Engineer: The target is a glycoside hydrolase family protein from Helicobacter pylori.

Target sequence: MLCLSKLILAASFLIVDFRGVFAFHLYRYTDKMGHPTIGYGYNVSVYSYESKRITKPQAYGLLTDILKENHKALLSYGWYKNLDAMRRMVILDLSYNLGLSGLLKFKQFIRP

Starting minibinder: MSVKEAVGIFYNAIVGGTAEELLDLQKKLKEMAESDDRTPAEYEMVARMGHLSAILVKYAYKNGKASEEVFRESQELLKEIKRKAEEKMRQ

Folding the sequences together gives this model.
Amino acid sequence: MLCLSKLILAASFLIVDFRGVFAFHLYRYTDKMGHPTIGYGYNVSVYSYESKRITKPQAYGLLTDILKENHKALLSYGWYKNLDAMRRMVILDLSYNLGLSGLLKFKQFIRP
Amino acid sequence: MSVKEAVGIFYNAIVGGTAEELLDLQKKLKEMAESDDRTPAEYEMVARMGHLSAILVKYAYKNGKASEEVFRESQELLKEIKRKAEEKMRQ
């Protein structure tokens, strides 16, 4: 539990820190990639969010919830279970930004 | 190299790659960021992979699994990839 909490917090910080260039967004907007987005790059088409506004605590909550869900799903894969915490953090970052399904499309490139 | 191919290489490097493999990927990511034939989403992913690769190289360096030269080169590539990709995203 403590290890999970630290992992999710580290991945959340990585996502927020990187997005410092791309800033928190209080209102829905269309990002440079054409996606309807809010908060810390939360794609409302992929992750559903009905309100037109979001606070920083709400945005952080959505981010951490998604990371927890992705972590839980990824634990069914041996390659993820065997990673150290740093590598798990990196995978979680990718899962948020590609979507979990998007990330898993690349599994065929991983050696057994 | 396509962004899809680069993600696959990065994925393999996360699972079992060396700091040198991550550095080689960063060199390819720099070339990709310098190219003009990508979408803003692709440039963002190039910058992100460059950043994540540098984090793993730094971790390897701190654990005695990468030389200082590899670490310093990785840090320079991080800056170059980020700057160039961000320029392309603003076009």

Analyst: All structures and binding effects discussed here are computed predictions, not experimental measurements.

Engineer: The first trial changes the binder with I14T in helix 1 and K82E in helix 4. What happens?

Analyst: I14 lies against target L83, R87, V90 and I91, while K82 grazes target V21. Predicted binding is improved, and this becomes the reference. T14 keeps V90, I91 and a backbone hydrogen bond to R87, and E82 has no steady partner. These contacts don't explain the gain.

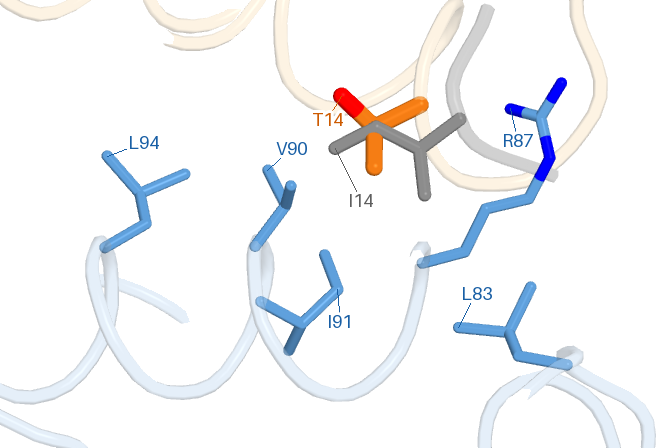
I14T near target L83, R87, V90 and I91, with the old side chain gray, the new one orange and target residues blue. The close-ups each come from a single predicted structure, whose polar contacts are dashed; some don't hold up in repeat predictions, and the text doesn't count them.

Engineer: What about G8W, Y11I, N12Y and T14W, all in helix 1?

Analyst: G8 brushes target F106, N12 meets F109, and T14 meets V90 and I91. Y11 nestles among target residues including W79, I91, L103 and F106. Predicted binding is sharply reduced, and no reliable pose emerges. Shrinking residue 11 while enlarging its neighbors probably spoils the helix's fit.

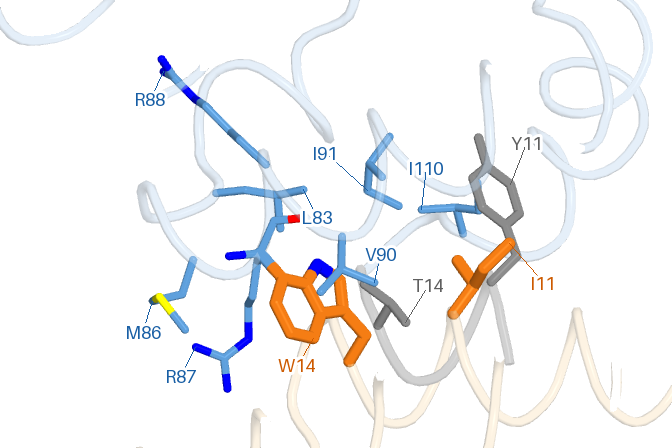
T14W and Y11I near target R87, V90, I91 and I110.

Engineer: And T14E with G17E, in the adjoining loop?

Analyst: T14 rests on target V90 and I91, and G17 just reaches target R87. This is expected to be a much weaker binder. Its placement is uncertain, but burying a carboxylate against those hydrophobic residues is likely costly.

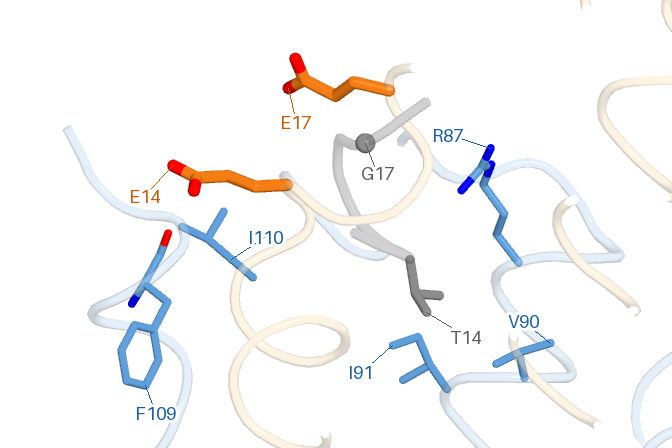
T14E and G17E, overlaid on the reference pose, near target R87, V90 and I91.

Engineer: Suppose T14M and G17D come with R48Y and Y59H in helix 3?

Analyst: T14 and G17 sit by target R87, R48 forms a salt bridge with target D93, and Y59 covers target D84 and M86. The combination is expected to hurt badly. M14 loses target V90, and Y48 only hydrogen-bonds where arginine paired charges. Those losses may outweigh D17's new salt bridge to R87 and H59's hydrogen bond to D84.

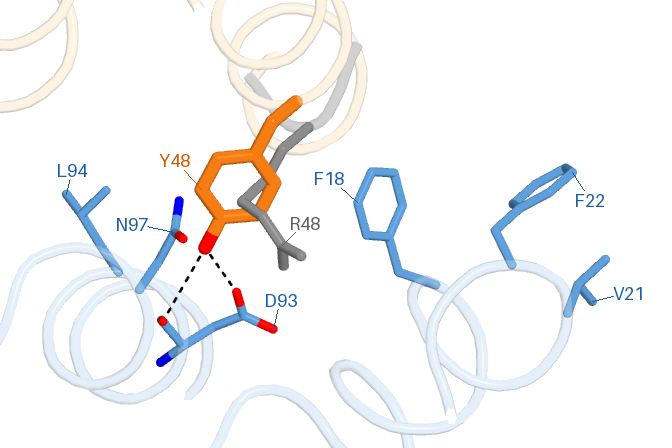
R48Y among target F18, F22, D93 and N97.

Engineer: How do Y11F and R48K fare?

Analyst: Y11 occupies the target's hydrophobic patch around W79 and F106, while R48 pairs with target D93 and touches V21, F22 and N97. They are expected to help, and both enter the reference. F11 keeps nearly all the tyrosine's partners, and K48 retains the salt bridge while reaching target F18. Removing a hydroxyl from greasy surroundings may contribute, though neither change is isolated.

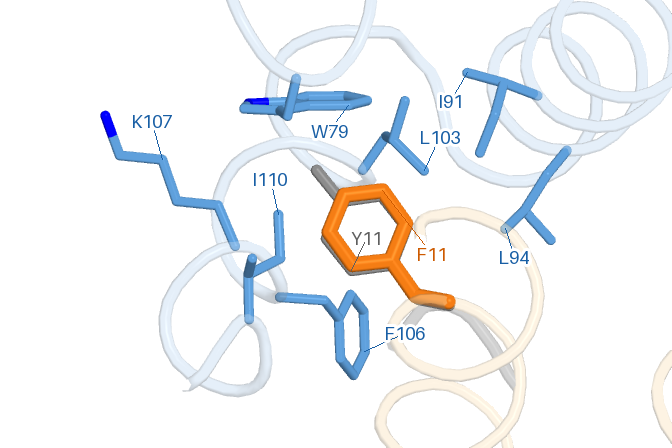
Y11F among target W79, I91, L103, F106 and I110.

Engineer: What do A13L in helix 1 and E44D in helix 3 do?

Analyst: A13 has no lasting contact, and E44 leans on target F22. Predicted binding is essentially unchanged, so the reference stays. L13 only skims target R87 and R111, and D44 shifts to target V21, suggesting both positions are peripheral.

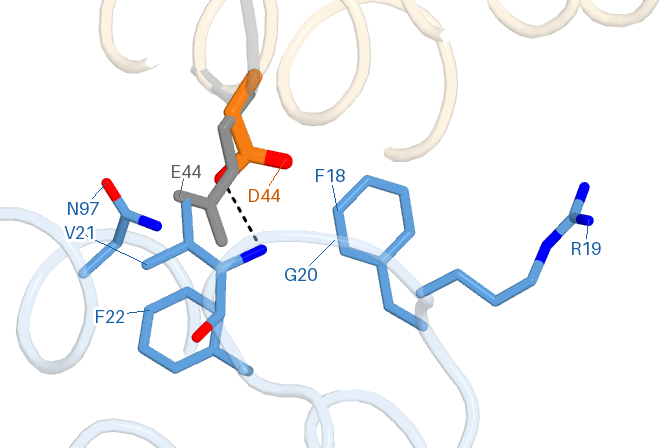
E44D near target R19, V21 and F22.

Engineer: And V7M in helix 1 with L52K in helix 3?

Analyst: V7 touches target F106, and L52 lies across target L14, V90 and D93. Predicted binding is reduced. M7 adds target L98, but K52 leaves V90 and pairs with D93, while binder K48 loses that salt bridge. The design seems to give up hydrophobic contact merely to relocate a charge pair.

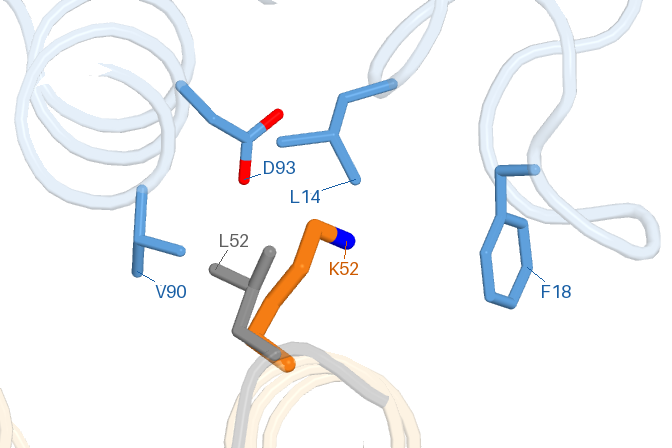
L52K beside target L14, F18, V90 and D93.

Engineer: What follows from A41L and L56Y, both in helix 3?

Analyst: A41 meets target M33, and L56 sits against target R87 and V90. Predicted binding is greatly reduced. L41 finds no steady partner, and Y56 hydrogen-bonds to R87 but loses V90. The ring may not fit where leucine does.

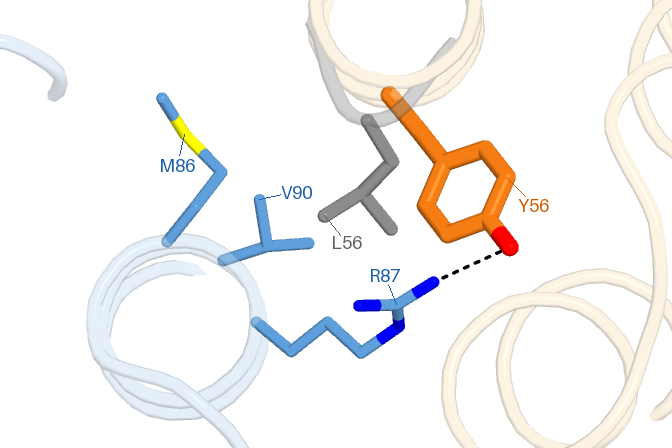
L56Y beside target M86, R87 and V90.

Engineer: How about A41R, E44F and K48R, plus M89S in helix 4?

Analyst: A41, E44 and K48 contact target M33, F22 and D93 respectively, while binder M89 has no regular partner. Predicted binding stays about level, and nothing is kept. R41 hydrogen-bonds to target N97's backbone, F44 spreads over target F18, F22 and N97, and R48 preserves the salt bridge. Either positive side chain apparently serves at 48.

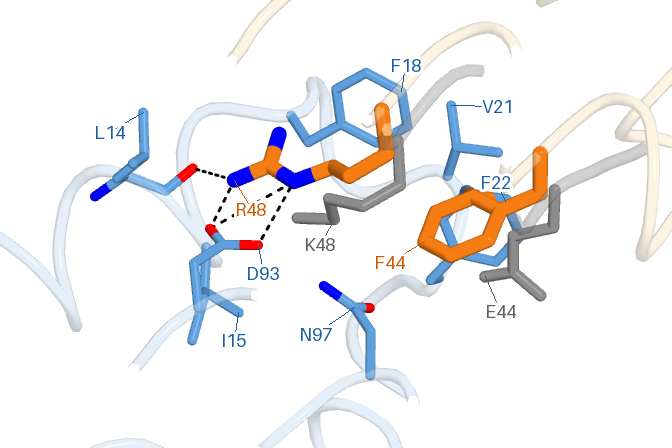
K48R and E44F near target F18, F22, D93 and N97.

Engineer: What happens with G8F, F11Q, A41M and L56N?

Analyst: G8 borders the hydrophobic patch that F11 fills, A41 touches target M33, and L56 touches target R87 and V90. A far weaker binder is expected, with no dependable pose. Polar glutamine is plausibly a poor substitute for the ring at 11, although the other changes may share the blame.

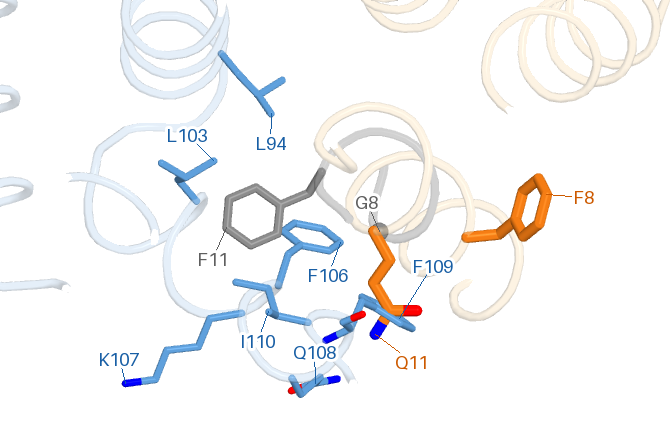
F11Q and G8F, overlaid on the reference pose, near target L103, F106, F109 and I110.

Engineer: And L56N paired with Y59Q?

Analyst: L56 contacts target R87 and V90, and Y59 contacts target D84 and M86. This pair is expected to hurt. N56 hardly reaches its neighbors, and Q59 keeps only M86. The polar replacements probably cover this surface less well, despite a new salt bridge between binder E82 and target R19.

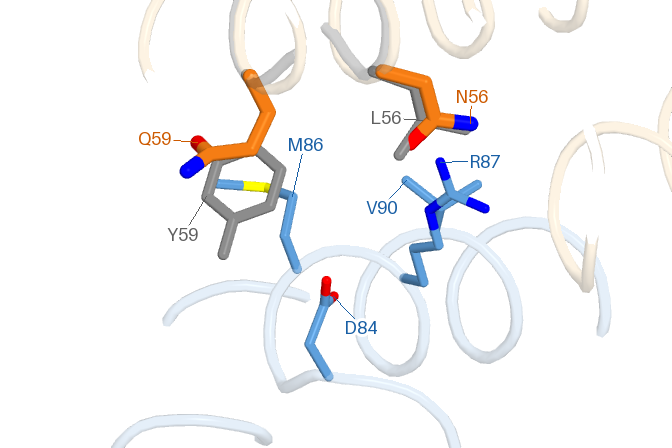
L56N and Y59Q near target D84, M86, R87 and V90.

Engineer: What about V15K in helix 1 and A47M in helix 3?

Analyst: V15 rests on target W79, and A47 grazes target F18. Predicted binding is strongly reduced. Yet K15 adds target I110 and a hydrogen bond to R111's backbone, and M47 reaches target F18 and F22. The contacts don't account for the drop, though a charge beside hydrophobic residues might.

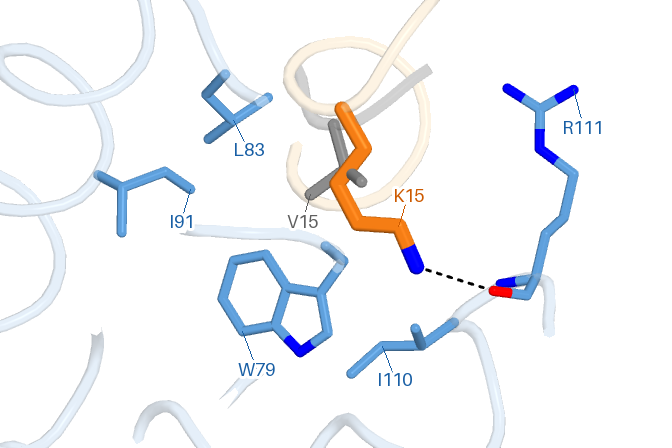
V15K near target W79, I110 and R111.

Engineer: How do E44M and A47L compare with the reference?

Analyst: E44 touches target F22, and A47 sits at the edge of target F18. Predicted binding is about the same, so neither is adopted. M44 adds target R19 and L47 settles against F18, but extra hydrophobic contact here seems to offer little.

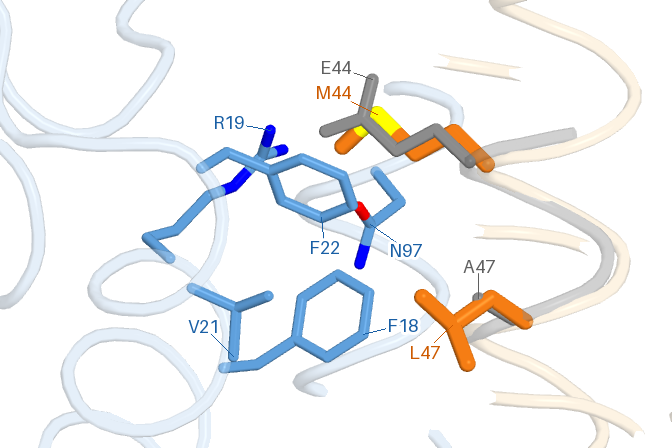
E44M and A47L near target F18, R19 and F22.

Engineer: And A47F with L56F?

Analyst: A47 lightly contacts target F18, while L56 spans target R87 and V90. These changes are expected to hurt considerably. F47 lies on F18, and F56 keeps R87 but loses V90. Tyrosine at 56 loses the same contact, which points to a poor fit for rings there.

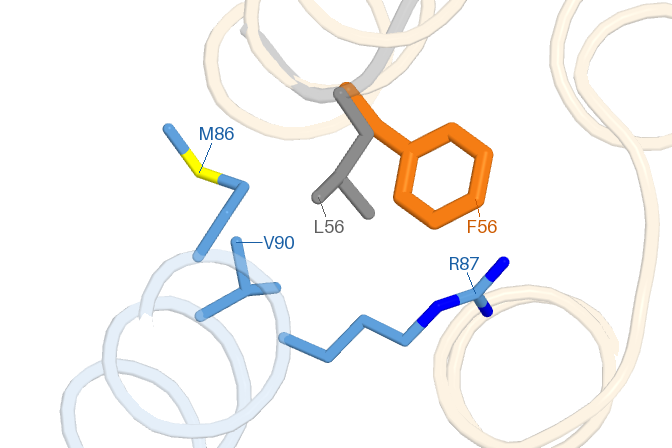
L56F beside target M86, R87 and V90.

Engineer: What does T14E do alongside A41I?

Analyst: T14 sits against target V90 and I91, and A41 against target M33. Predicted binding is much reduced, and the pose is unresolved. Both trials containing E14 behave this way, supporting the idea that this site rejects a negative charge.

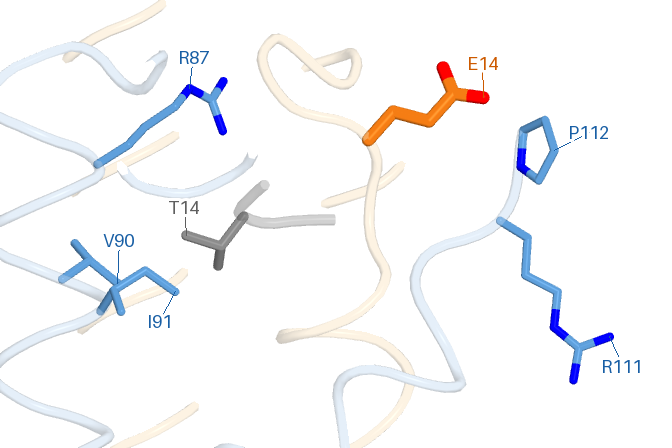
T14E, overlaid on the reference pose, near target R87, V90 and I91.

Engineer: What about F10L and N12R in helix 1, G16R in the loop and P40K in helix 3?

Analyst: F10 touches target V90 and L94, N12 touches F109, and P40 touches K32. G16 has no stable contact. This is expected to be a stronger binder and becomes the reference. R12 adds target I110, and R16 lies against I110 while hydrogen-bonding to its backbone and that of R111. L10 keeps only L94, and K40 disengages. The long arginines plausibly help by gripping the target's C-terminal end, but no change can be credited alone.

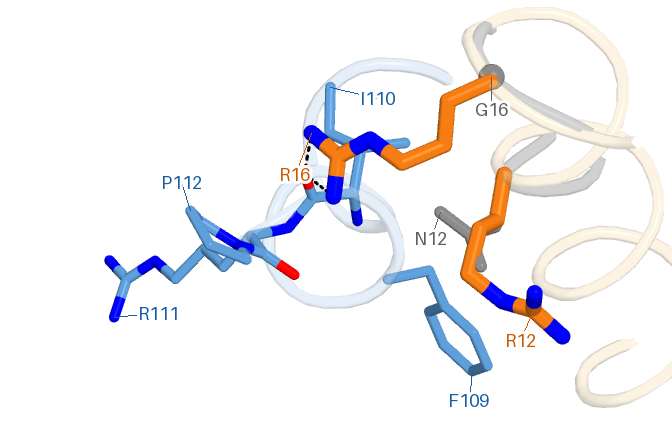
N12R and G16R near target F109, I110, R111 and P112.

Engineer: How do V15F and, in helix 3, I55M fare?

Analyst: V15 now touches target W79 and I110, and I55 touches target L14. Predicted binding is reduced, even though F15 adds target L83 and I91 and M55 keeps L14. Binder R16 no longer lies against I110, so the larger ring may disturb its neighbor.

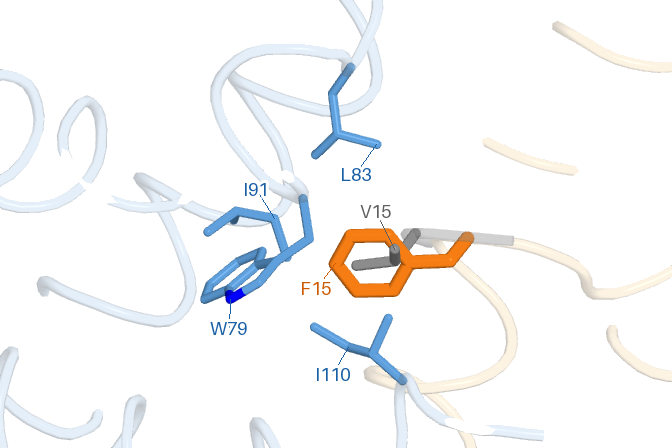
V15F among target W79, L83, I91 and I110.

Engineer: And R16W with L52F?

Analyst: R16 hydrogen-bonds to the target backbone at I110 and R111, while L52 covers target V90, D93 and L94. A weaker binder is expected. W16 loses the R111 bond. F52 keeps leucine's partners, but binder K48 loses its salt bridge to D93, as in the L52K trial. Either polar loss could matter.

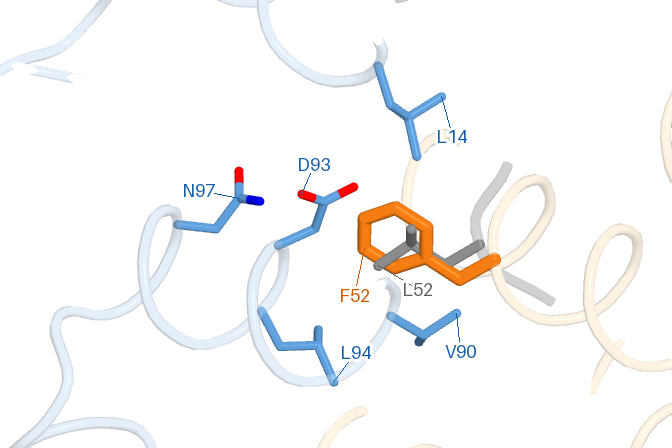
L52F near target V90, D93 and L94.

Engineer: What comes of T14I and R16Q?

Analyst: T14 contacts target R87, V90 and I91, and R16 holds target I110 and R111. Predicted binding is practically unchanged, and the reference stands. I14 keeps the same partners, and Q16 still hydrogen-bonds to R111's backbone. Either beta-branched residue appears acceptable at 14.

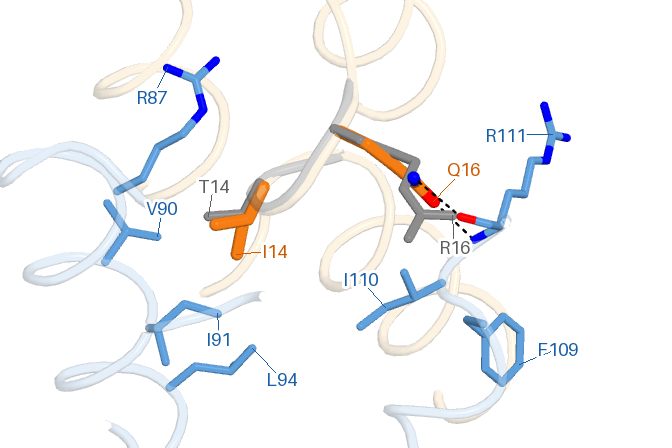
T14I and R16Q near target R87, V90, I91, I110 and R111.

Engineer: Which design is best overall?

Analyst: The one carrying F10L, Y11F, N12R, I14T, G16R, P40K, R48K and K82E, which is expected to be a much stronger binder than the start.

Its sequence: MSVKEAVGILFRATVRGTAEELLDLQKKLKEMAESDDRTKAEYEMVAKMGHLSAILVKYAYKNGKASEEVFRESQELLKEIERKAEEKMRQ

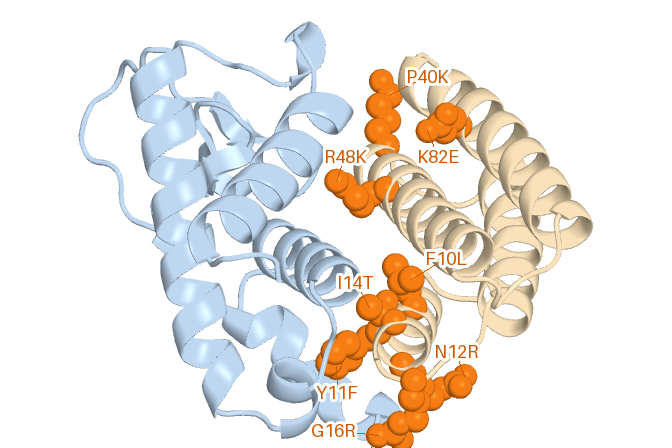
The final complex, with the target pale blue, the binder pale orange and side chains that differ from the start as orange spheres.

Engineer: So what does this target want from a binder?

Analyst: The changes come in groups, so individual preferences are inferences. On helix 1, the predictions favor phenylalanine at 11 in the target's W79, I91 and F106 patch, threonine or isoleucine at 14, and compact valine at 15. They also favor arginine at 12 and a long hydrogen-bond donor at 16, reaching toward target I110 and R111.

On helix 3, they favor a positive residue at 48 paired with target D93, leucines at 52 and 56 against target V90, and tyrosine at 59 over target D84 and M86. Binder position 44 tolerates varied side chains.

They disfavor charges at 14, 15 and 52, loss of the ring at 11, asparagine at 56, and aromatic bulk at 15, 52 or 56. A side chain that touches more of the target does not necessarily improve predicted binding.